Mutating a nanobody against a halobacterial DUF433 domain-containing protein

Target sequence: MTEIVSTEGVLGGQPRIADRRISVVQIVEWIHEEGMEPETVAAEFDLDLSSIYRALAYYYENVEELSDYREQRETRRRESRSEQPTPETVERL

Starting nanobody, numbered sequentially along the chain: EVQLLESGGGEVQPGGSLRLSCAASGFTFSRAIMSWYRQAPGKQREWVSVINTDGSASYAESVKGRFTISRDNAKNTLYLQMSSLRAEDTAVYYCAKHIFSDGGDDTYWGQGTLVTVKP

All structures and binding outcomes here are computed predictions, with no experiment behind them.

1. Binder S56, in CDR2, hydrogen-bonds to target E44. Is predicted binding stronger or weaker with S56->A? Result: Weaker, so the starting design remains the baseline. The mutant cannot be placed reliably on the target, plausibly because alanine lacks the hydroxyl that engaged the glutamate.

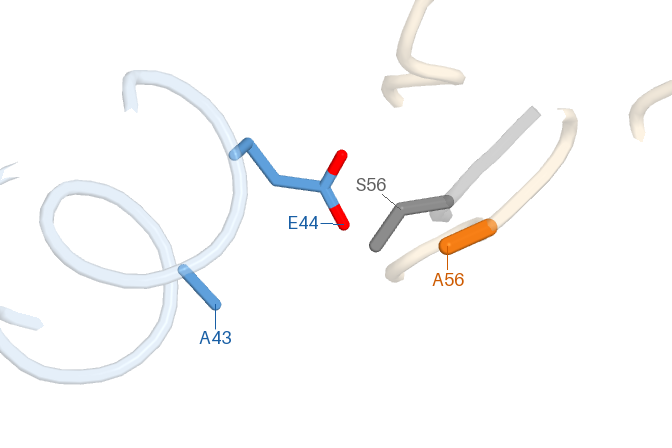
S56->A near target A43 and E44, with the old side chain gray, the new one orange and target residues blue. Each close-up shows one of several predicted models, with close polar atoms joined by dashes; the text goes by what most predictions agree on, which may be fewer bonds.

2. Binder G103, in CDR3, only grazes target R21 and I22. What happens to predicted binding with G103->D? Result: It improves greatly, and this mutant becomes the baseline. The aspartate makes no steady contact, but the binder shifts: its F100 packs against target R21, I22 and W30, while its G104 loses a backbone hydrogen bond to R21. Replacing a flexible glycine may favor a more useful loop shape.

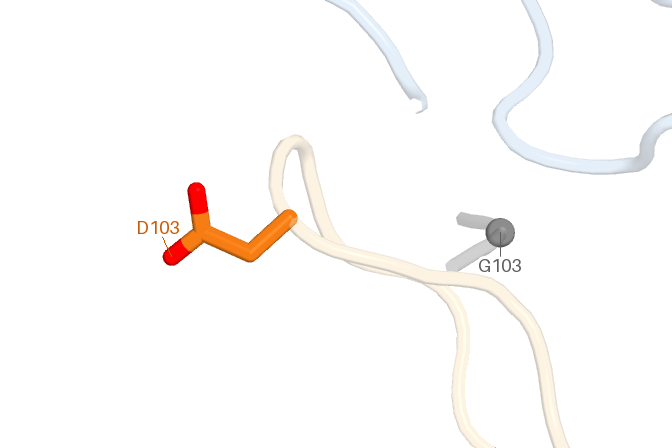
G103->D, with the old binder laid onto the new pose and no target residue near enough to draw.

3. Binder N52, in CDR2, rests against target E44 and hydrogen-bonds to its backbone and to target D46. Does N52->Q impair modelled binding? Result: Yes, severely, and the mutation is dropped. No reliable binding pose emerges. Glutamine keeps the amide but adds a carbon, which probably pushes that group out of line with its partners.

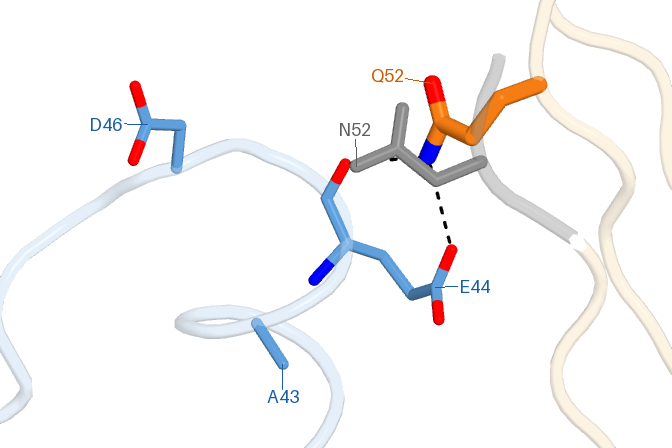
N52->Q near target A43, E44 and D46.

4. Binder G104, in CDR3, just brushes target L11. Does G104->Y strengthen the predicted hold on the target? Result: Yes, and the mutation is kept. In a shifted pose, the tyrosine packs against target R76 and binder D105 meets target Q26, though it leaves L11. An aromatic ring likely suits the long chain and flat, charged head of arginine.

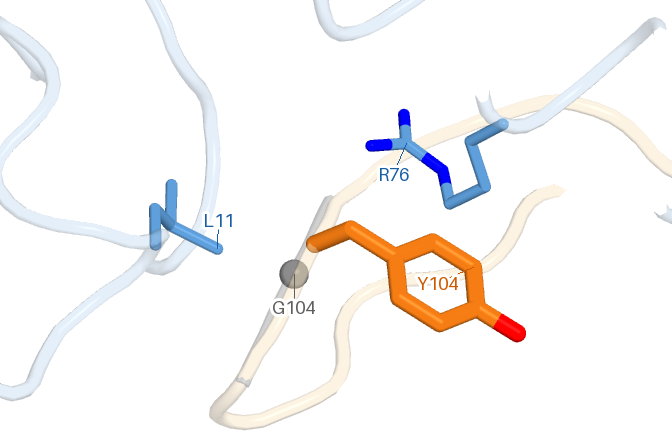
G104->Y near target L11 and R76.

5. Binder S35, in CDR1, has no steady contact with the target. Which word fits the predicted binding of S35->L, stronger or weaker? Result: Stronger, and the mutation joins the baseline. Leucine reaches target F45, a natural hydrophobic partner. The pose also adjusts: binder H98 moves from F45 to target I22 and Q26, binder D102 gains a backbone hydrogen bond with target G12, and binder F100 leaves target I22 and W30. Both the packing and the rearrangement may contribute.

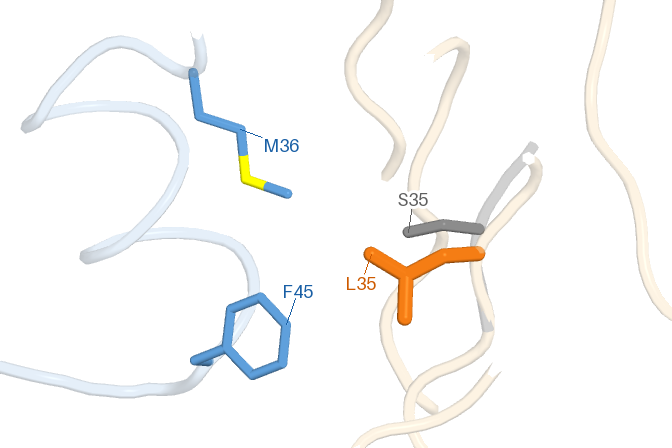
S35->L near target M36 and F45.

6. Binder H98, in CDR3, lies against target I22, Q26 and W30. How does modelled binding respond to H98->Y? Result: It gets weaker, so histidine stays. Tyrosine keeps those neighbors and adds packing and a hydrogen bond at target R21, but the pose shifts and binder L35 loses target F45. The larger ring may disturb the surrounding fit more than its new contacts repay.

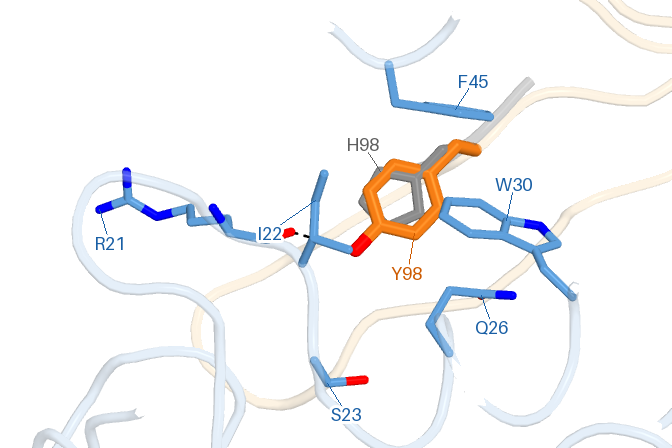
H98->Y among target R21, I22, Q26, W30 and F45.

7. Binder I99, in CDR3, makes only glancing contact with target T86. Is I99->D expected to impair binding? Result: Yes, greatly, and the baseline stands. Aspartate finds no steady partner. As the binder moves, its F100 gains contacts, but its L35, H98 and D102 lose theirs with target F45, I22 and L11, respectively. Isoleucine may support the loop's shape in a way a charged residue cannot.

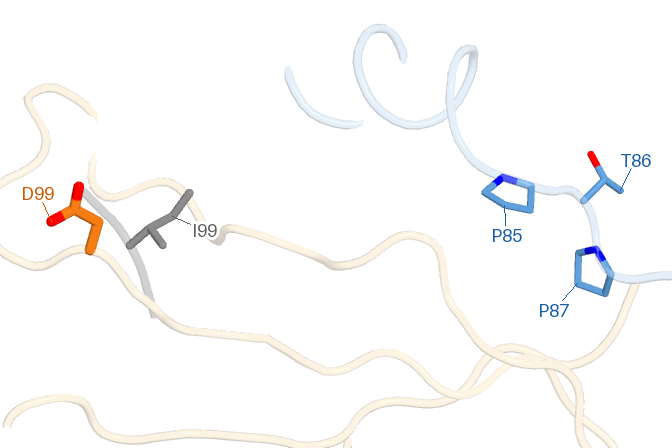
I99->D near target P85, T86 and P87.

8. Binder T107, in CDR3, lightly touches target Q26, E29, W30 and R73. Does T107->W strengthen computed binding? Result: No, it becomes much weaker, and threonine is retained. Tryptophan packs against Q26 and W30, and binder D105 gains a salt bridge to R73. These gains do not explain the decline, although so bulky a ring might strain the fit.

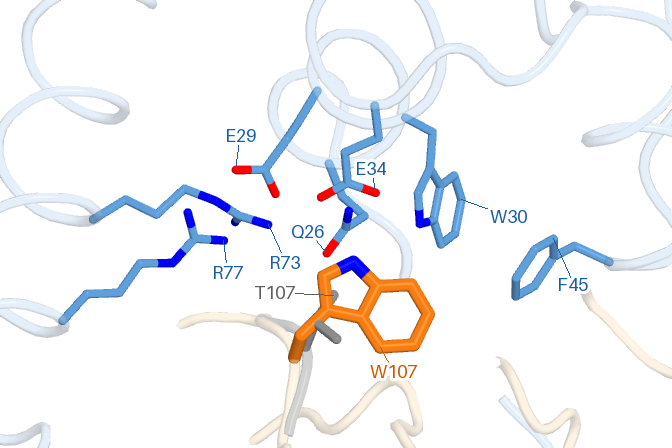
T107->W among target Q26, E29, W30 and R73.

9. Binder I33, in CDR1, sits against target F45. Is the I33->R mutant predicted to bind more strongly or more weakly? Result: Far more weakly, and it is set aside. The mutant has no dependable pose. A long, charged side chain probably fits this hydrophobic contact poorly, even with acidic target residues nearby.

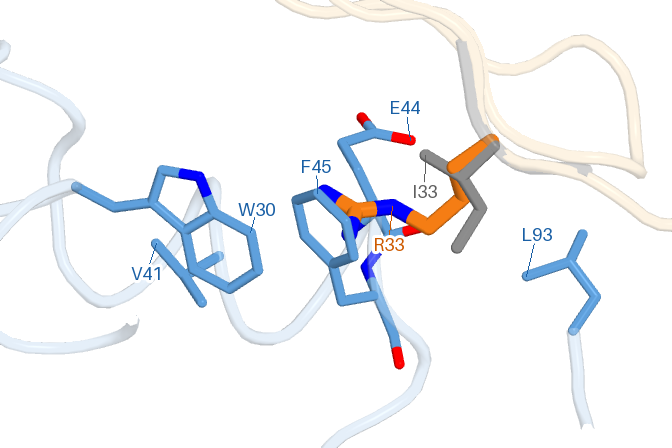
I33->R laid onto the earlier pose, near target W30, V41, E44, F45 and L93.

10. Binder T53, in CDR2, makes no lasting contact with the target. What happens to predicted binding with T53->I? Result: It is roughly unchanged, and the baseline stays. Isoleucine makes no lasting contact either, so its extra hydrophobic surface apparently goes unused.

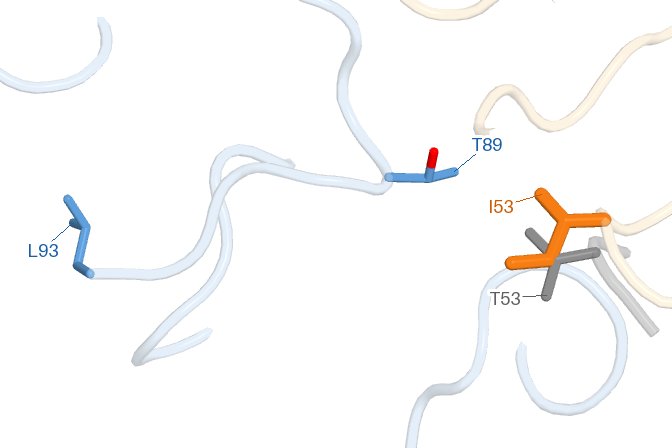
T53->I with target T89 and L93.

11. Binder F27, in CDR1, packs against target T89. Does F27->Q impair modelled binding? Result: No, it is left about intact, though the mutation is not adopted. Glutamine loses the T89 contact, suggesting that it matters little. Binder L35 also slips off target F45, so losing that contact alone need not be costly.

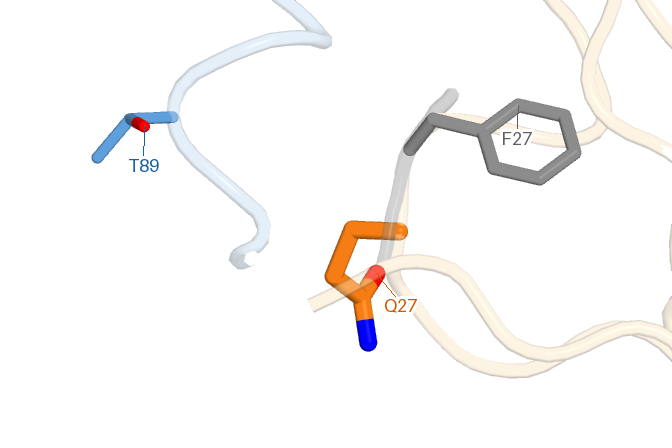
F27->Q near target T89.

12. Binder A57, in CDR2, skims target E44. Does A57->V tighten the predicted hold on the target? Result: No, it stays roughly where it was, and alanine remains. Valine also only skims E44, so the added bulk seems to find nothing useful to do.

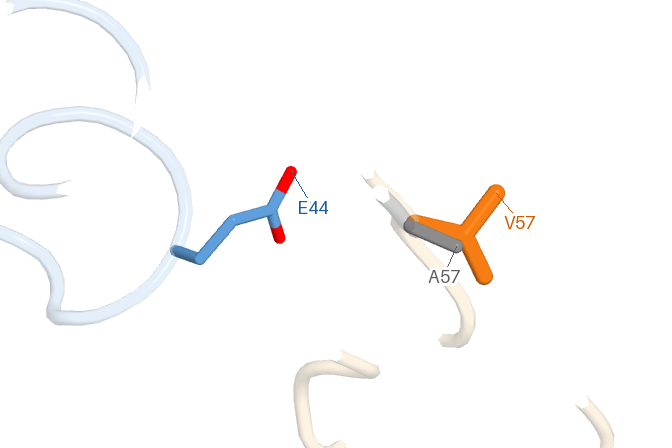
A57->V near target E44.

13. Binder Y104 rests on target R76. Stronger or weaker: what is the prediction for Y104->D? Result: Much weaker, so tyrosine stays. Aspartate merely brushes target L11 and forms no salt bridge with R76. The pose shifts, pairing binder R45 with target E34 but separating binder L35 from target F45 and binder H98 from target I22. Opposite charge appears to be no substitute for the ring's packing surface.

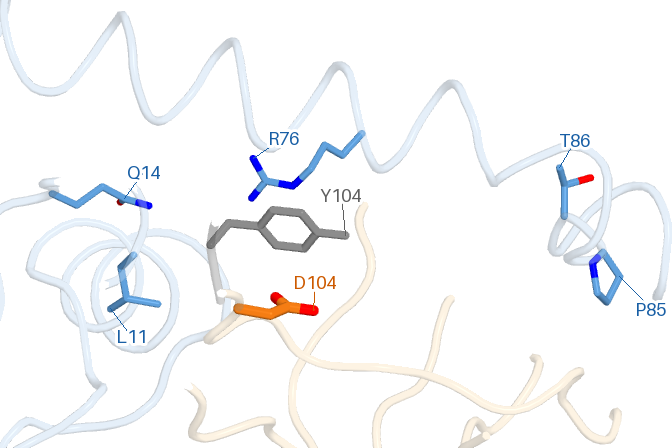
Y104->D with target L11, Q14 and R76.

14. Binder Y104 again starts out against target R76. What does Y104->W do to computed binding? Result: Very little, and the baseline is unchanged. Tryptophan preserves the R76 packing and also reaches target E83, without clear benefit. This suggests that the aromatic face matters more than tyrosine's hydroxyl.

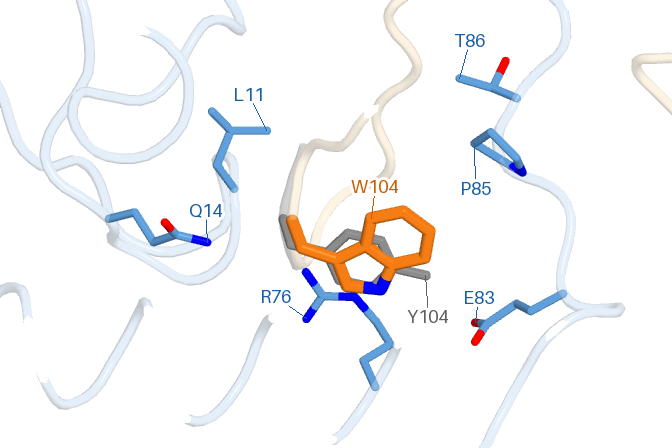
Y104->W with target L11, R76 and E83.

15. Binder H98 contacts target I22, Q26 and W30. Does H98->W impair predicted binding? Result: Yes, sharply, and the mutation is discarded. Tryptophan settles instead against target T86, P87 and V90. In the altered pose, binder L35 loses target F45, and binder N52 loses its packing with target E44 and its hydrogen bond to D46. As with tyrosine, the ring is probably too large for the histidine site.

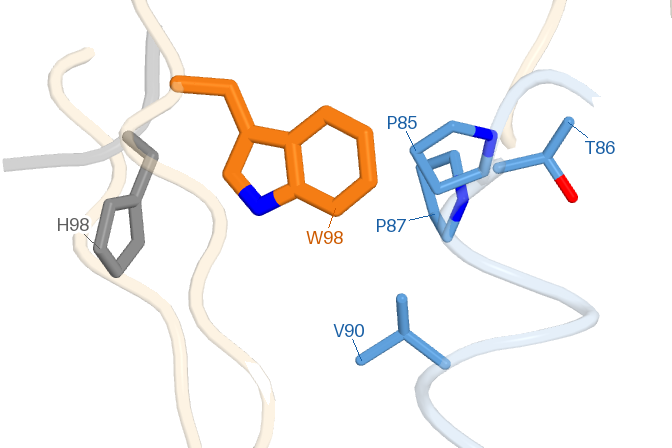
H98->W near target P85, T86, P87 and V90, with the old binder laid onto the new pose.

16. Binder Y104 has target R76 as its packing partner. Is Y104->L expected to strengthen binding? Result: No, it weakens greatly, and the baseline holds. Leucine only grazes target L11 and R76, and the binder shifts, losing the contacts of its L35, H98 and D102 with target F45, I22 and G12, respectively. Hydrophobicity without a flat ring seems insufficient.

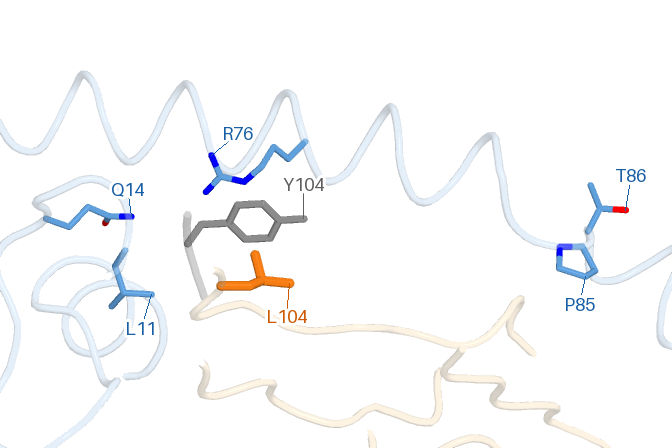
Y104->L with target L11, Q14 and R76.

17. With binder Y104 lying against target R76, does Y104->N make modelled binding stronger or weaker? Result: Much weaker, and tyrosine is kept. Asparagine scarcely reaches target L11, and the pose shifts with losses like those seen for leucine. Since this neutral side chain also fares badly, aspartate's problem was probably the missing ring more than its charge.

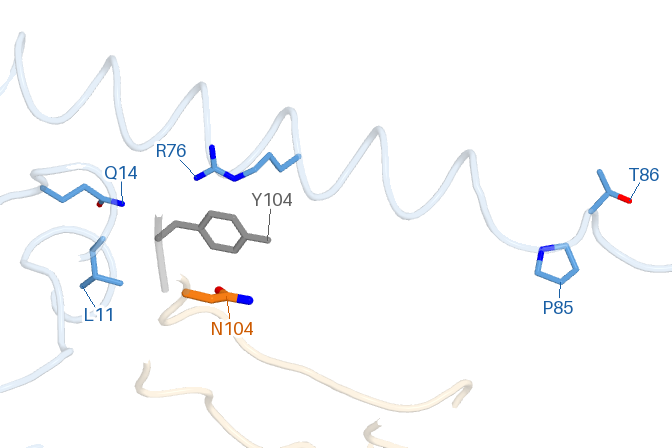
Y104->N with target L11, Q14 and R76.

18. In the baseline, binder D103 shares a backbone-to-backbone hydrogen bond with target G12. What happens to predicted binding with D103->N? Result: It stays about the same, and aspartate is retained. Asparagine makes the same bond, which suggests that the earlier gain here owes more to loop shape than to negative charge.

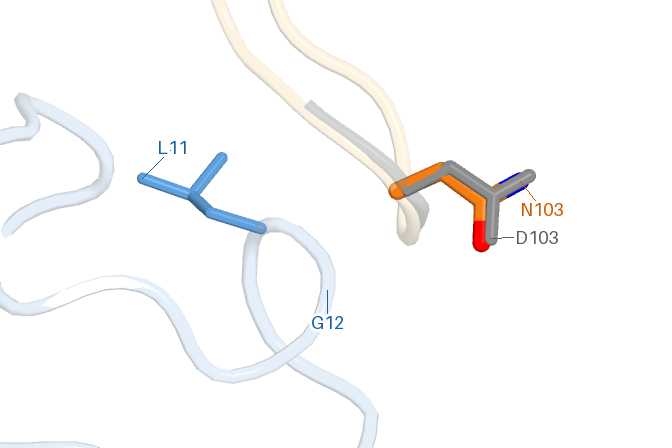
D103->N near target L11 and G12.

The best design overall carries S35->L + G103->D + G104->Y. Its modelled interface is confident, and it is predicted to bind far better than the starting nanobody.

Final sequence: EVQLLESGGGEVQPGGSLRLSCAASGFTFSRAIMLWYRQAPGKQREWVSVINTDGSASYAESVKGRFTISRDNAKNTLYLQMSSLRAEDTAVYYCAKHIFSDDYDDTYWGQGTLVTVKP

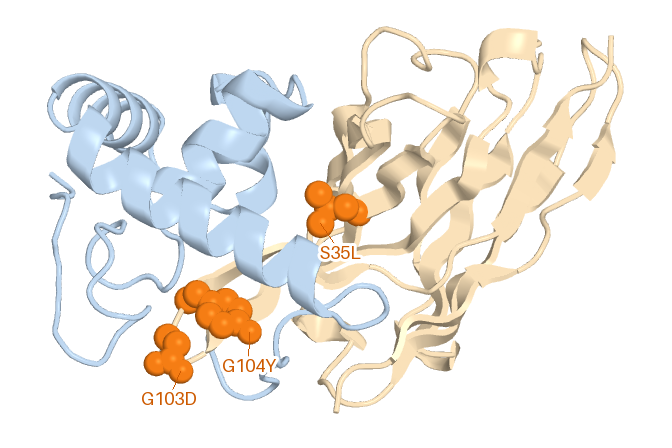
The final complex, with the target pale blue, the binder pale orange and side chains that differ from the start as orange spheres.

What does this target want from a binder? The predictions favor hydrophobic side chains around target F45, supplied by binder I33 and L35 alongside V50. Next to them, target E44 and D46 suit short, well-placed hydrogen-bonding groups, notably binder N52 and S56. Binder Y37, W47 and S58 extend this surface across target E34, M36, T40 and E44, but their importance is untested.

In CDR3, the predictions favor histidine over larger rings at 98, isoleucine over aspartate at 99, aspartate or asparagine over glycine at 103, and tyrosine or tryptophan at 104 to lie against target R76. Binder positions 27, 53 and 57 tolerate the mutations tried, without gain. The changes to avoid, by these predictions, are arginine at 33, a longer amide at 52, loss of the hydroxyl at 56, bulky rings at 98 or 107, aspartate at 99 and a non-aromatic residue at 104.